Researcher: The target is the flagellar protein FlbD from Bacillales, or possibly one domain of it, and the binder is an antibody Fv.

Target sequence: MIKVTRLNGKCFHINALYIDTVESLPDTTITFTNNKKIVVLEKEEEMVEAIIQFYRTVNILGFRNDVEEGT

Starting design: VH: QITLKESGPTLVKPTQTLTLTCSFSGFSDPKDIGNIGWIRQPPGKALEWLALIDYKDDTYHTTSLKTRLTISKDTSKNQVVLTMTNMDPVDTATYYCARLRYGYTPDDKVADIWGQGTTVTVSS VL: ELVLTQPPSVSAAPGQKVTISCSGSSSDLESSYVSWYQQLPGTAPKLLIYDNDERMSGIPDRFSGSKSGTSATLGITGLQTGDEADYYCGTDDKKLKIGVFGGGTELTVL

The two are predicted to dock like this:
Amino acid sequence: MIKVTRLNGKCFHINALYIDTVESLPDTTITFTNNKKIVVLEKEEEMVEAIIQFYRTVNILGFRNDVEEGT
Amino acid sequence: QITLKESGPTLVKPTQTLTLTCSFSGFSDPKDIGNIGWIRQPPGKALEWLALIDYKDDTYHTTSLKTRLTISKDTSKNQVVLTMTNMDPVDTATYYCARLRYGYTPDDKVADIWGQGTTVTVSS
Amino acid sequence: ELVLTQPPSVSAAPGQKVTISCSGSSSDLESSYVSWYQQLPGTAPKLLIYDNDERMSGIPDRFSGSKSGTSATLGITGLQTGDEADYYCGTDDKKLKIGVFGGGTELTVL
């Protein structure tokens, strides 16, 4: 879950597993895999970082092994 | 904080063209301006939408004034310009520019920042 | 083509409640979001409520909004003399892609 912010400063949470795109149009617009769109106050770069952290957390819980080899 | 200020003539004669400028300041990224609209209010009367220029520079106008209105953006000067031709005494009003933000979805625009307004009188 | 209709005026005593209605002329308002603006005498309008019922930051919770069908309502409780203003509902006209305002409601606190 990622915390995002409405125009009035109130926060809510979204499931980053379902995020398809994040674009500045000019406000940050999140498109979900079902084509719904929402607008948030976080800048595009902040959203990308939050999504990266979400996936790091999921990987820690979900699978883990791996990167060992570099070939 | 972002601010808007309208400027232009306060007195215009009938048939002349009115040009109003909306100047913005207080932002670090020009993209933060987004969408700009113009609204007017005749003395003692309701607010009336006139025109909008969006973040892609597409323009939209109220149907009744579409042939008289032109709206353009000069990003290098942080300005939006409204031009209204063939002015008439009924066009006497306070003219506001406003910044539009999105609500929950991109289909809902709201005027969250307004200029102080400029009063234009059209008199012979 | 979408017209928003408001009562021309409402009044009530300090401490009381009022509601201001905003009725749409077509079913387009059912799928639209309503916003409310306060215009104090001699000032520019200020956005109070957007998305039908979300207050802007700094707006007291005595201001509330709701929408049902083609009708929206602004509620104000605990009326104060500083609430005397004109109130406008607004929405986007999806065909013109610009805003539409209601005719405005003058609130008097007696």
């Amino acid at each position: 879950m990622i915390k995002v912010t409405r125009l009035n400063g109130k926060c809510f949470h979204i499931n980053a597993l379902y995020i398809d795109t994040v674009e500045s149009l000019p406000d940050t617009t999140i498109t979900f895999t079902n084509n719904k769109k929402i607008v948030v106050l976080e800048k595009e770069e902040e959203m990308v970082e939050a999504i990266i952290q979400f996936y790091r957390t999921v990987n820690i819980l979900g699978f883990r092994n791996d990167v060992e080899e570099g070939t | 904080q972002i601010t808007l200020k309208e400027s232009g003539p306060t007195l215009v004669k009938p048939t002349q063209t009115l040009t109003l400028t909306c100047s913005f300041s207080g932002f670090s990224d020009p993209k933060d301006i987004g969408n700009i609209g113009w609204i007017r209010q005749p003395p003692g009367k309701a607010l009336e939408w006139l025109a909008l220029i969006d973040y892609k520079d597409d323009t939209y106008h109220t149907t009744s004034l579409k042939t008289r209105l032109t709206i353009s953006k000069d990003t290098s000067k942080n300005q939006v310009v409204l031009t209204m031709t063939n002015m008439d005494p009924v066009d006497t009003a306070t003219y506001y520019c406003a910044r539009l933000r999105y609500g929950y979805t991109p289909d809902d625009k709201v005027a969250d920042i307004w200029g102080q307004g400029t009063t234009v009188t059209v008199s012979s | 083509e979408l017209v928003l209709t408001q009562p021309p005026s409402v009044s009530a005593a300090p401490g009381q409640k009022v509601t201001i209605s905003c009725s749409g002329s077509s079913s387009d308002l059912e799928s639209s979001y309503v916003s409310w603006y306060q215009q104090l005498p001699g000032t520019a309008p200020k956005l109070l409520i957007y998305d039908n019922d979300e207050r802007m930051s700094g707006i007291p919770d005595r201001f509330s909004g709701s929408k049902s069908g083609t009708s929206a309502t602004l509620g104000i409780t605990g009326l104060q003399t500083g609430d005397e203003a004109d109130y406008y509902c607004g929405t986007d006209d999806k065909k013109l892609k610009i805003g539409v305002f209601g005719g405005g409601t003058e609130l008097t606190v007696l």

Where do they meet?

Modeller: Mostly on the target's strands and loops, around R6 to F12, S24 to D27 and K37 to K43, with helical E44 and E45 alongside. VH CDR3 lies against target D27 and V39, VH CDR2 against L25 and P26, and VH CDR1 near K43, while VL meets L7, N8 and K10. Numbering runs sequentially along each chain. Every structure and binding outcome here is computed rather than measured.

Researcher: How does a candidate with Y to M at VH position 55 and T to W at VH position 105 affect complex formation?

Modeller: Complex formation is predicted to be disfavoured, so the starting design remains the current lead. VH Y55 rests against target L25 and P26, while VH T105 only grazes K37 and V39. The candidate has no reliable placement on the target. Losing the ring against that nonpolar loop may matter, but the two edits cannot be separated.

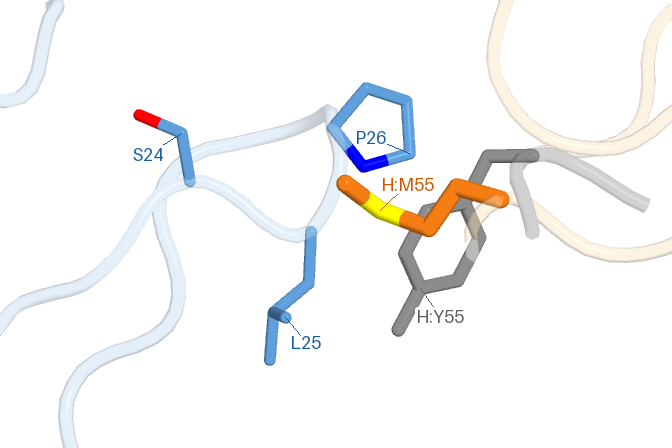
Y to M at VH position 55, with the old side chain gray, the new one orange and target S24, L25 and P26 blue. In every panel, a dashed line is a polar contact in that particular model; only those that persist from model to model count as bonds in the text.

Researcher: What happens to recognition with Y to K at VH position 102 and E to A at VL position 30?

Modeller: Predicted recognition improves, and both edits enter the current lead. VH Y102 lies against target D27 and V39. Lysine keeps the V39 contact, hydrogen bonds to the L25 backbone and makes a backbone hydrogen bond to D27. Elsewhere, VH K31 gains a salt bridge with target E45. VL position 30 has no lasting contact either way, though neither edit can take sole credit.

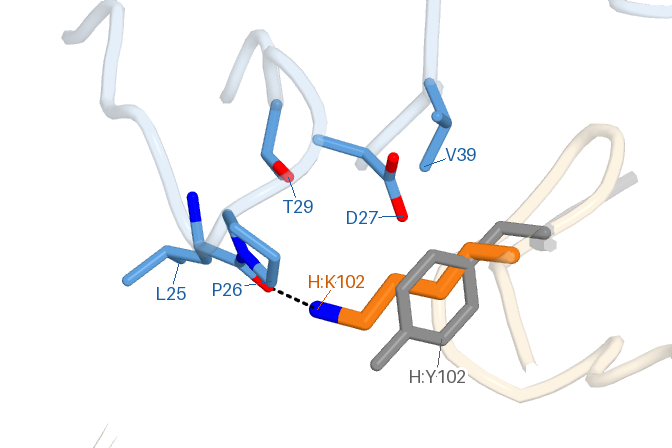
Y to K at VH position 102, with target L25, P26, D27, T29 and V39.

Researcher: Do N to S at VH position 35 and Y to K at VH position 55 give stronger binding than the current lead?

Modeller: No, predicted binding weakens greatly. VH N35 only brushes target P26, whereas VH Y55 covers L25 and P26. No dependable binding mode emerges afterwards. A flexible, charged lysine plausibly suits that nonpolar surface poorly, although the serine may contribute.

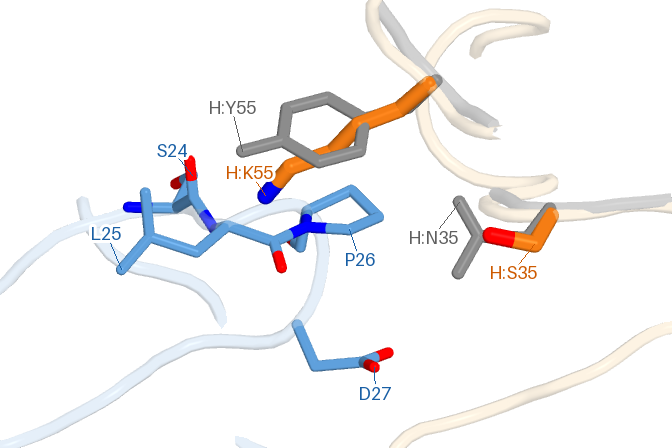
Y to K at VH position 55 and N to S at VH position 35, overlaid on the earlier pose with target S24 to D27.

Researcher: Briefly, how does G to A at VH position 103 change binding?

Modeller: It leaves predicted binding about as it is, and the current lead keeps glycine. Both residues skim target L7 and V39, so a methyl group seems to fit without adding much. The salt bridges from VH K31 to target E45 and VL E54 to target K10 disappear, suggesting that neither is indispensable.

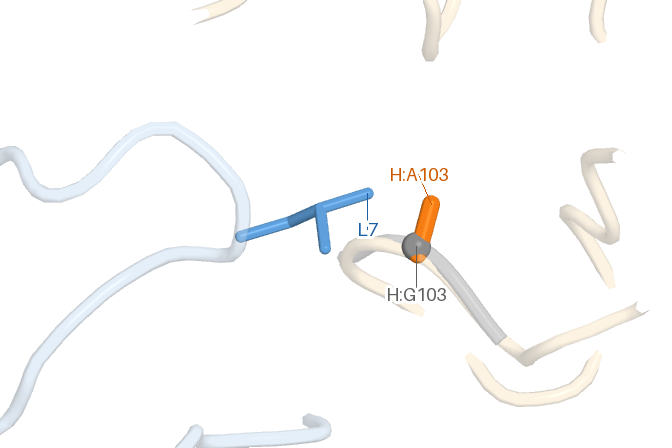
G to A at VH position 103, beside target L7.

Researcher: Judge D to L at VH position 29 with Y to R at VH position 104: does binding climb, hold or drop?

Modeller: It is predicted to drop steeply. VH D29 forms a salt bridge with target K43. VH Y104 sits against target R6, F12 and I38, and its backbone hydrogen bonds to that of V39. The candidate cannot be placed with confidence. Leucine removes a charge pair, and arginine could repel R6, so either edit might be responsible.

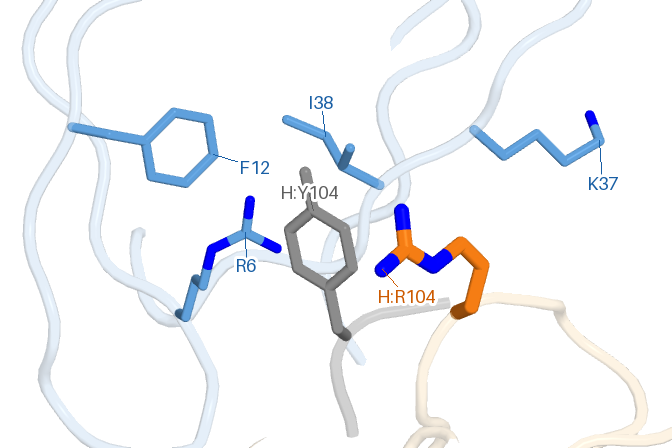
Y to R at VH position 104, with target R6, F12, K37 and I38.

Researcher: What's the verdict on D to S at VH position 29 with D to E at VH position 32?

Modeller: Unfavourable, with much weaker predicted binding. Both aspartates pair with target K43 in the current lead, and the candidate's position on the target is uncertain. Serine removes one charge, while glutamate carries the other farther out. Together they may spoil the fit around that lysine.

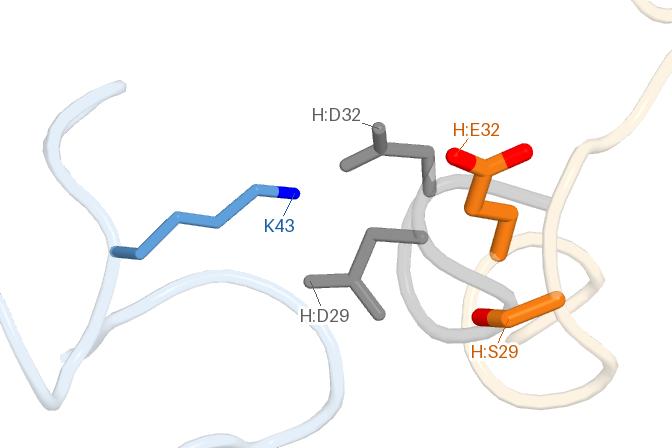
D to E at VH position 32 and D to S at VH position 29, with target K43.

Researcher: What do you expect for complex formation with Y to L at VH position 55?

Modeller: It is predicted to be strongly disfavoured. Tyrosine's contact with target L25 and P26 gives way to a complex with no trustworthy arrangement. This edit stands alone, so hydrophobicity seems insufficient here. A branched leucine probably cannot reproduce the reach and flat face of tyrosine.

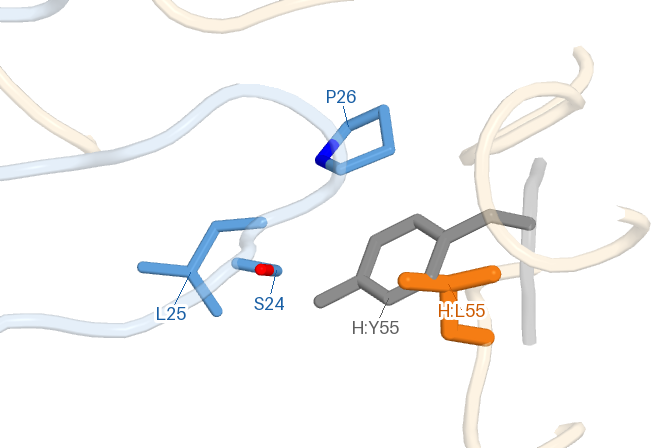
Y to L at VH position 55, with target S24, L25 and P26.

Researcher: Can you help me understand recognition with K to Y at both VH positions 102 and 109?

Modeller: Predicted recognition looks essentially the same, so the current lead stays. VH Y102 keeps the backbone hydrogen bond to target D27 and the V39 contact, but lacks lysine's bond to L25. VH position 109 makes no persistent contact with either side chain. The salt bridges from VH D29 to target K43 and VH K31 to target E45 also go. The contacts don't explain why these losses cost so little.

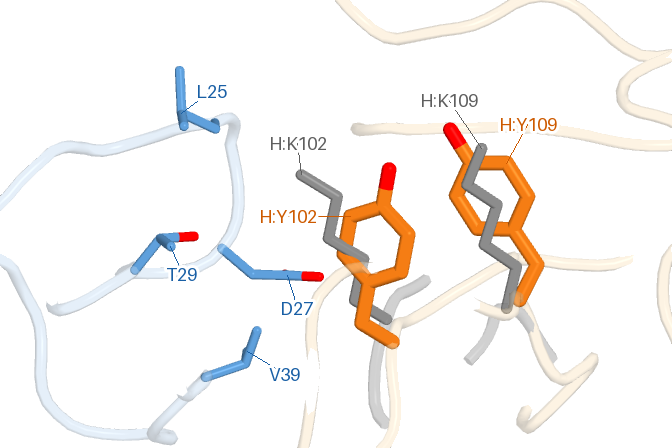
K to Y at VH positions 102 and 109, with target L25, D27, T29 and V39.

Researcher: Does G to D at VH position 103 bring stronger binding?

Modeller: No, modelled binding is far weaker. Glycine lightly touches target L7 and V39, and with aspartate no convincing complex appears. Since alanine is tolerated, the likely trouble is a larger, charged group beside two hydrophobic side chains, where it would shed water without gaining a partner.

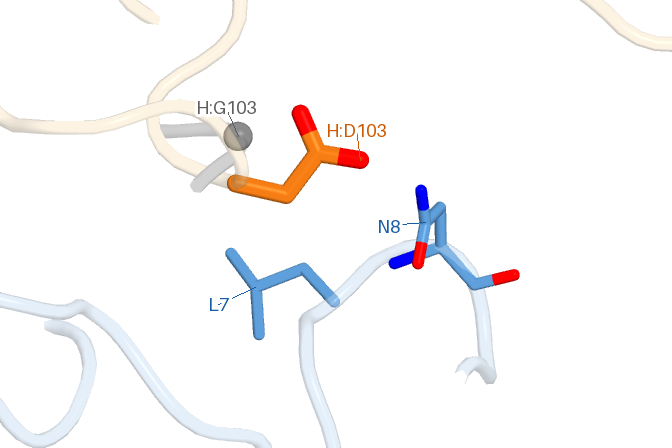
G to D at VH position 103, with target L7 and N8.

Researcher: What does K to R at VH position 31 do?

Modeller: It boosts predicted binding, and this candidate becomes the current lead. Lysine offers a salt bridge with target E45. Arginine keeps it, adds a hydrogen bond to target S24 and leans on P26. Its broad guanidinium group can serve several partners at once, which probably outweighs the loss of the salt bridge between VH D29 and target K43.

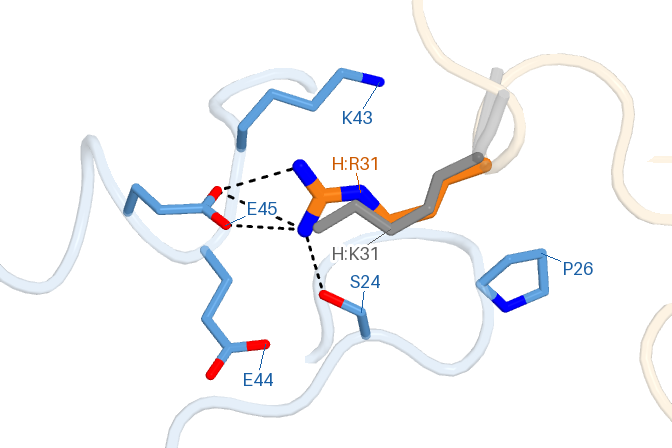
K to R at VH position 31, with target S24, P26, K43, E44 and E45.

Researcher: How do you judge G to W at VH position 34 with Y to F at VH position 55?

Modeller: Predicted binding drops. VH G34 just reaches target P26, while tryptophan finds no stable contact. VH F55 keeps P26 but loses L25. New contacts from VH R31 to target K43 and VH K102 to target D27 apparently don't compensate. Tyrosine's hydroxyl may help seat the ring, or the bulky tryptophan may shift the loops.

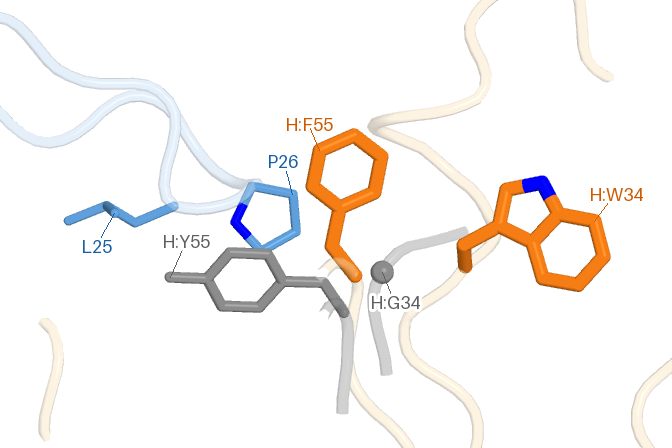
Y to F at VH position 55 and G to W at VH position 34, with target L25 and P26.

Researcher: And the verdict on R to V at VH position 31 with Y to I at VH position 55?

Modeller: Strongly unfavourable for predicted binding. In the current lead, VH R31 and Y55 both touch target P26 and between them engage S24, L25 and E45. The candidate has no well-defined placement. Two short, branched side chains probably cannot span that surface, though their shares of the loss are unknown.

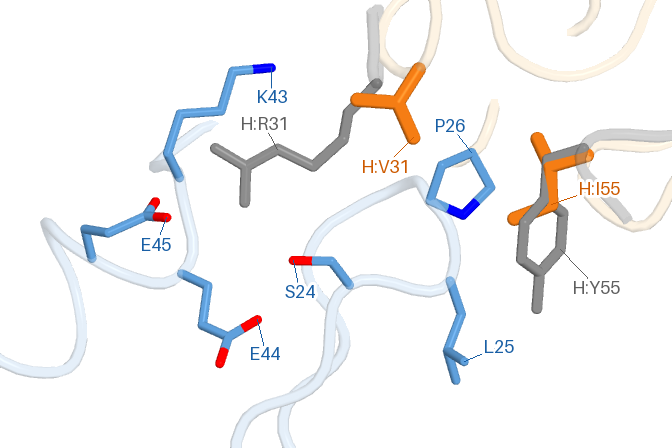
R to V at VH position 31 and Y to I at VH position 55, overlaid on the earlier pose with target S24 to P26 and K43 to E45.

Researcher: Predict complex formation with R to E at VH position 31.

Modeller: It is expected to be heavily disfavoured. Arginine engages target S24, P26 and E45, whereas glutamate yields no credible arrangement. The edit would bring a negative charge near target E44 and E45, likely turning attraction into repulsion.

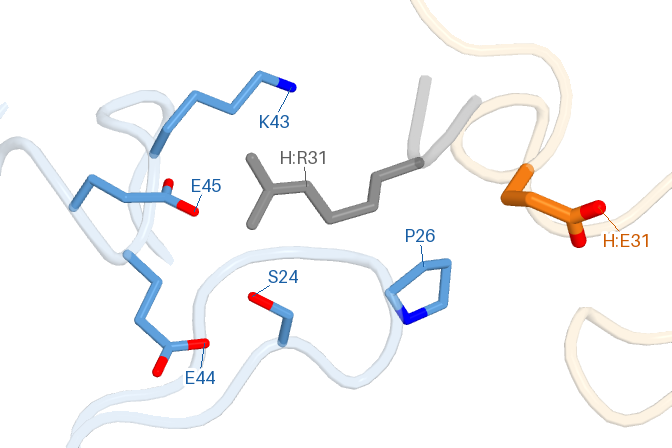
R to E at VH position 31, overlaid on the earlier pose with target S24, P26, K43, E44 and E45.

Researcher: How does E to R at VL position 54 affect recognition?

Modeller: Predicted recognition suffers badly. VL E54 hydrogen bonds to target N8 and pairs with K10, and with arginine the binding mode is unresolved. The candidate with alanine at VH position 103 loses that salt bridge at little cost, so repulsion near target K10 and R6, extra bulk or loss of the N8 bond seem likelier causes.

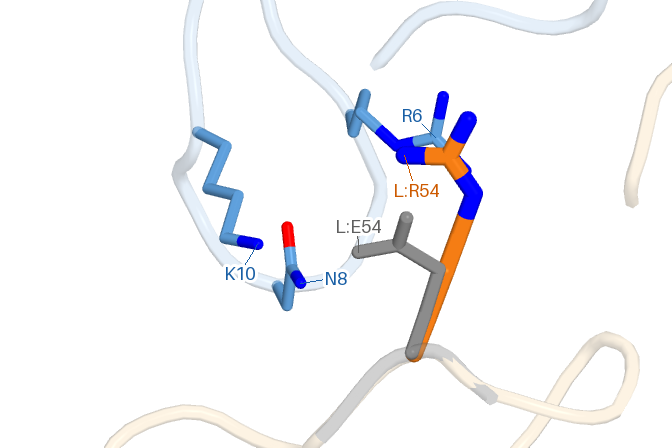
E to R at VL position 54, overlaid on the earlier pose with target R6, N8 and K10.

Researcher: Is binding stronger than the current lead's with Y to N at VH position 55?

Modeller: No, it is computed to be much weaker. Asparagine still touches target P26 but loses L25. A small polar amide probably covers too little of the nonpolar loop on which tyrosine rests.

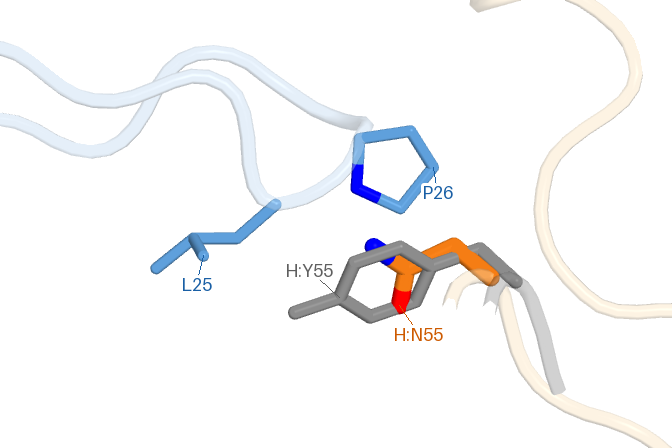
Y to N at VH position 55, with target L25 and P26.

Researcher: Explain how K to Y at VH position 102 with T to Y at VH position 105 changes binding.

Modeller: The pair boosts predicted binding and enters the current lead. VH Y102 gives up the hydrogen bond to target L25 but retains the D27 backbone bond and V39 contact. VH T105 grazes target K37 and V39, and tyrosine there grazes only V39. These contacts don't explain the gain. The earlier neutral candidate containing VH Y102 hints at a role for position 105, but nothing isolates it.

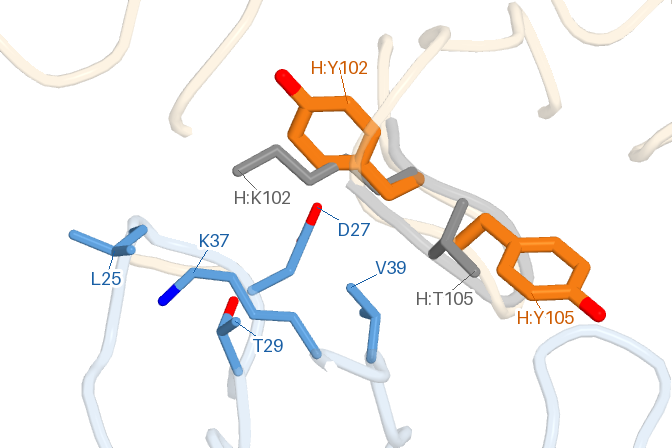
K to Y at VH position 102 and T to Y at VH position 105, with target L25, D27, T29, K37 and V39.

Researcher: Which design is best overall?

Modeller: That one, with a confidently modelled interface and far better predicted binding than the start. It carries K to R at VH position 31, T to Y at VH position 105 and E to A at VL position 30. VH position 102 is back to its original tyrosine.

Final design: VH: QITLKESGPTLVKPTQTLTLTCSFSGFSDPRDIGNIGWIRQPPGKALEWLALIDYKDDTYHTTSLKTRLTISKDTSKNQVVLTMTNMDPVDTATYYCARLRYGYYPDDKVADIWGQGTTVTVSS VL: ELVLTQPPSVSAAPGQKVTISCSGSSSDLASSYVSWYQQLPGTAPKLLIYDNDERMSGIPDRFSGSKSGTSATLGITGLQTGDEADYYCGTDDKKLKIGVFGGGTELTVL

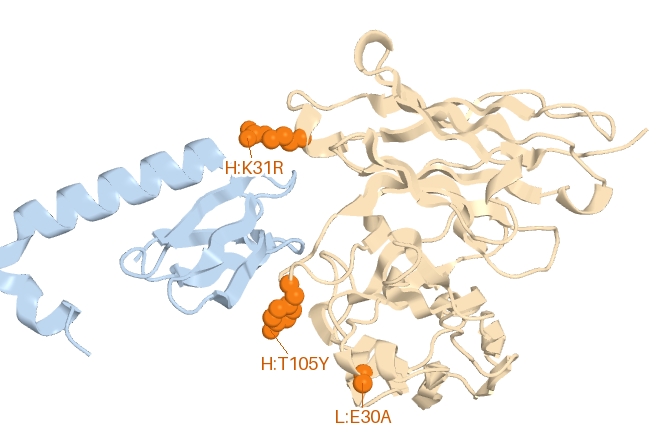
The final complex, with the target pale blue, the binder pale orange and side chains that differ from the start as orange spheres.

Researcher: So what does this target want from a binder?

Modeller: The predictions favour tyrosine at VH position 55 over target L25 and P26, and arginine at VH position 31 reaching S24, P26 and E45. They favour keeping the aspartates at VH positions 29 and 32 near target K43, though those are only edited in pairs of changes.

In the favoured complex, VH Y104 lies against target R6, F12 and I38 and pairs with the V39 backbone. VH position 102 accepts tyrosine or lysine beside D27 and V39, and VH position 103 suits glycine or alanine. VH R101 pairs with target D27, VH P106 rests on K37 and V39, and VL Y50, R55 and M56 hold the L7 and N8 loop, although no edit tests these five.

The predictions argue against acidic residues at VH positions 31 and 103, arginine at VL position 54, and replacing VH Y55, since every candidate lacking that tyrosine fares worse.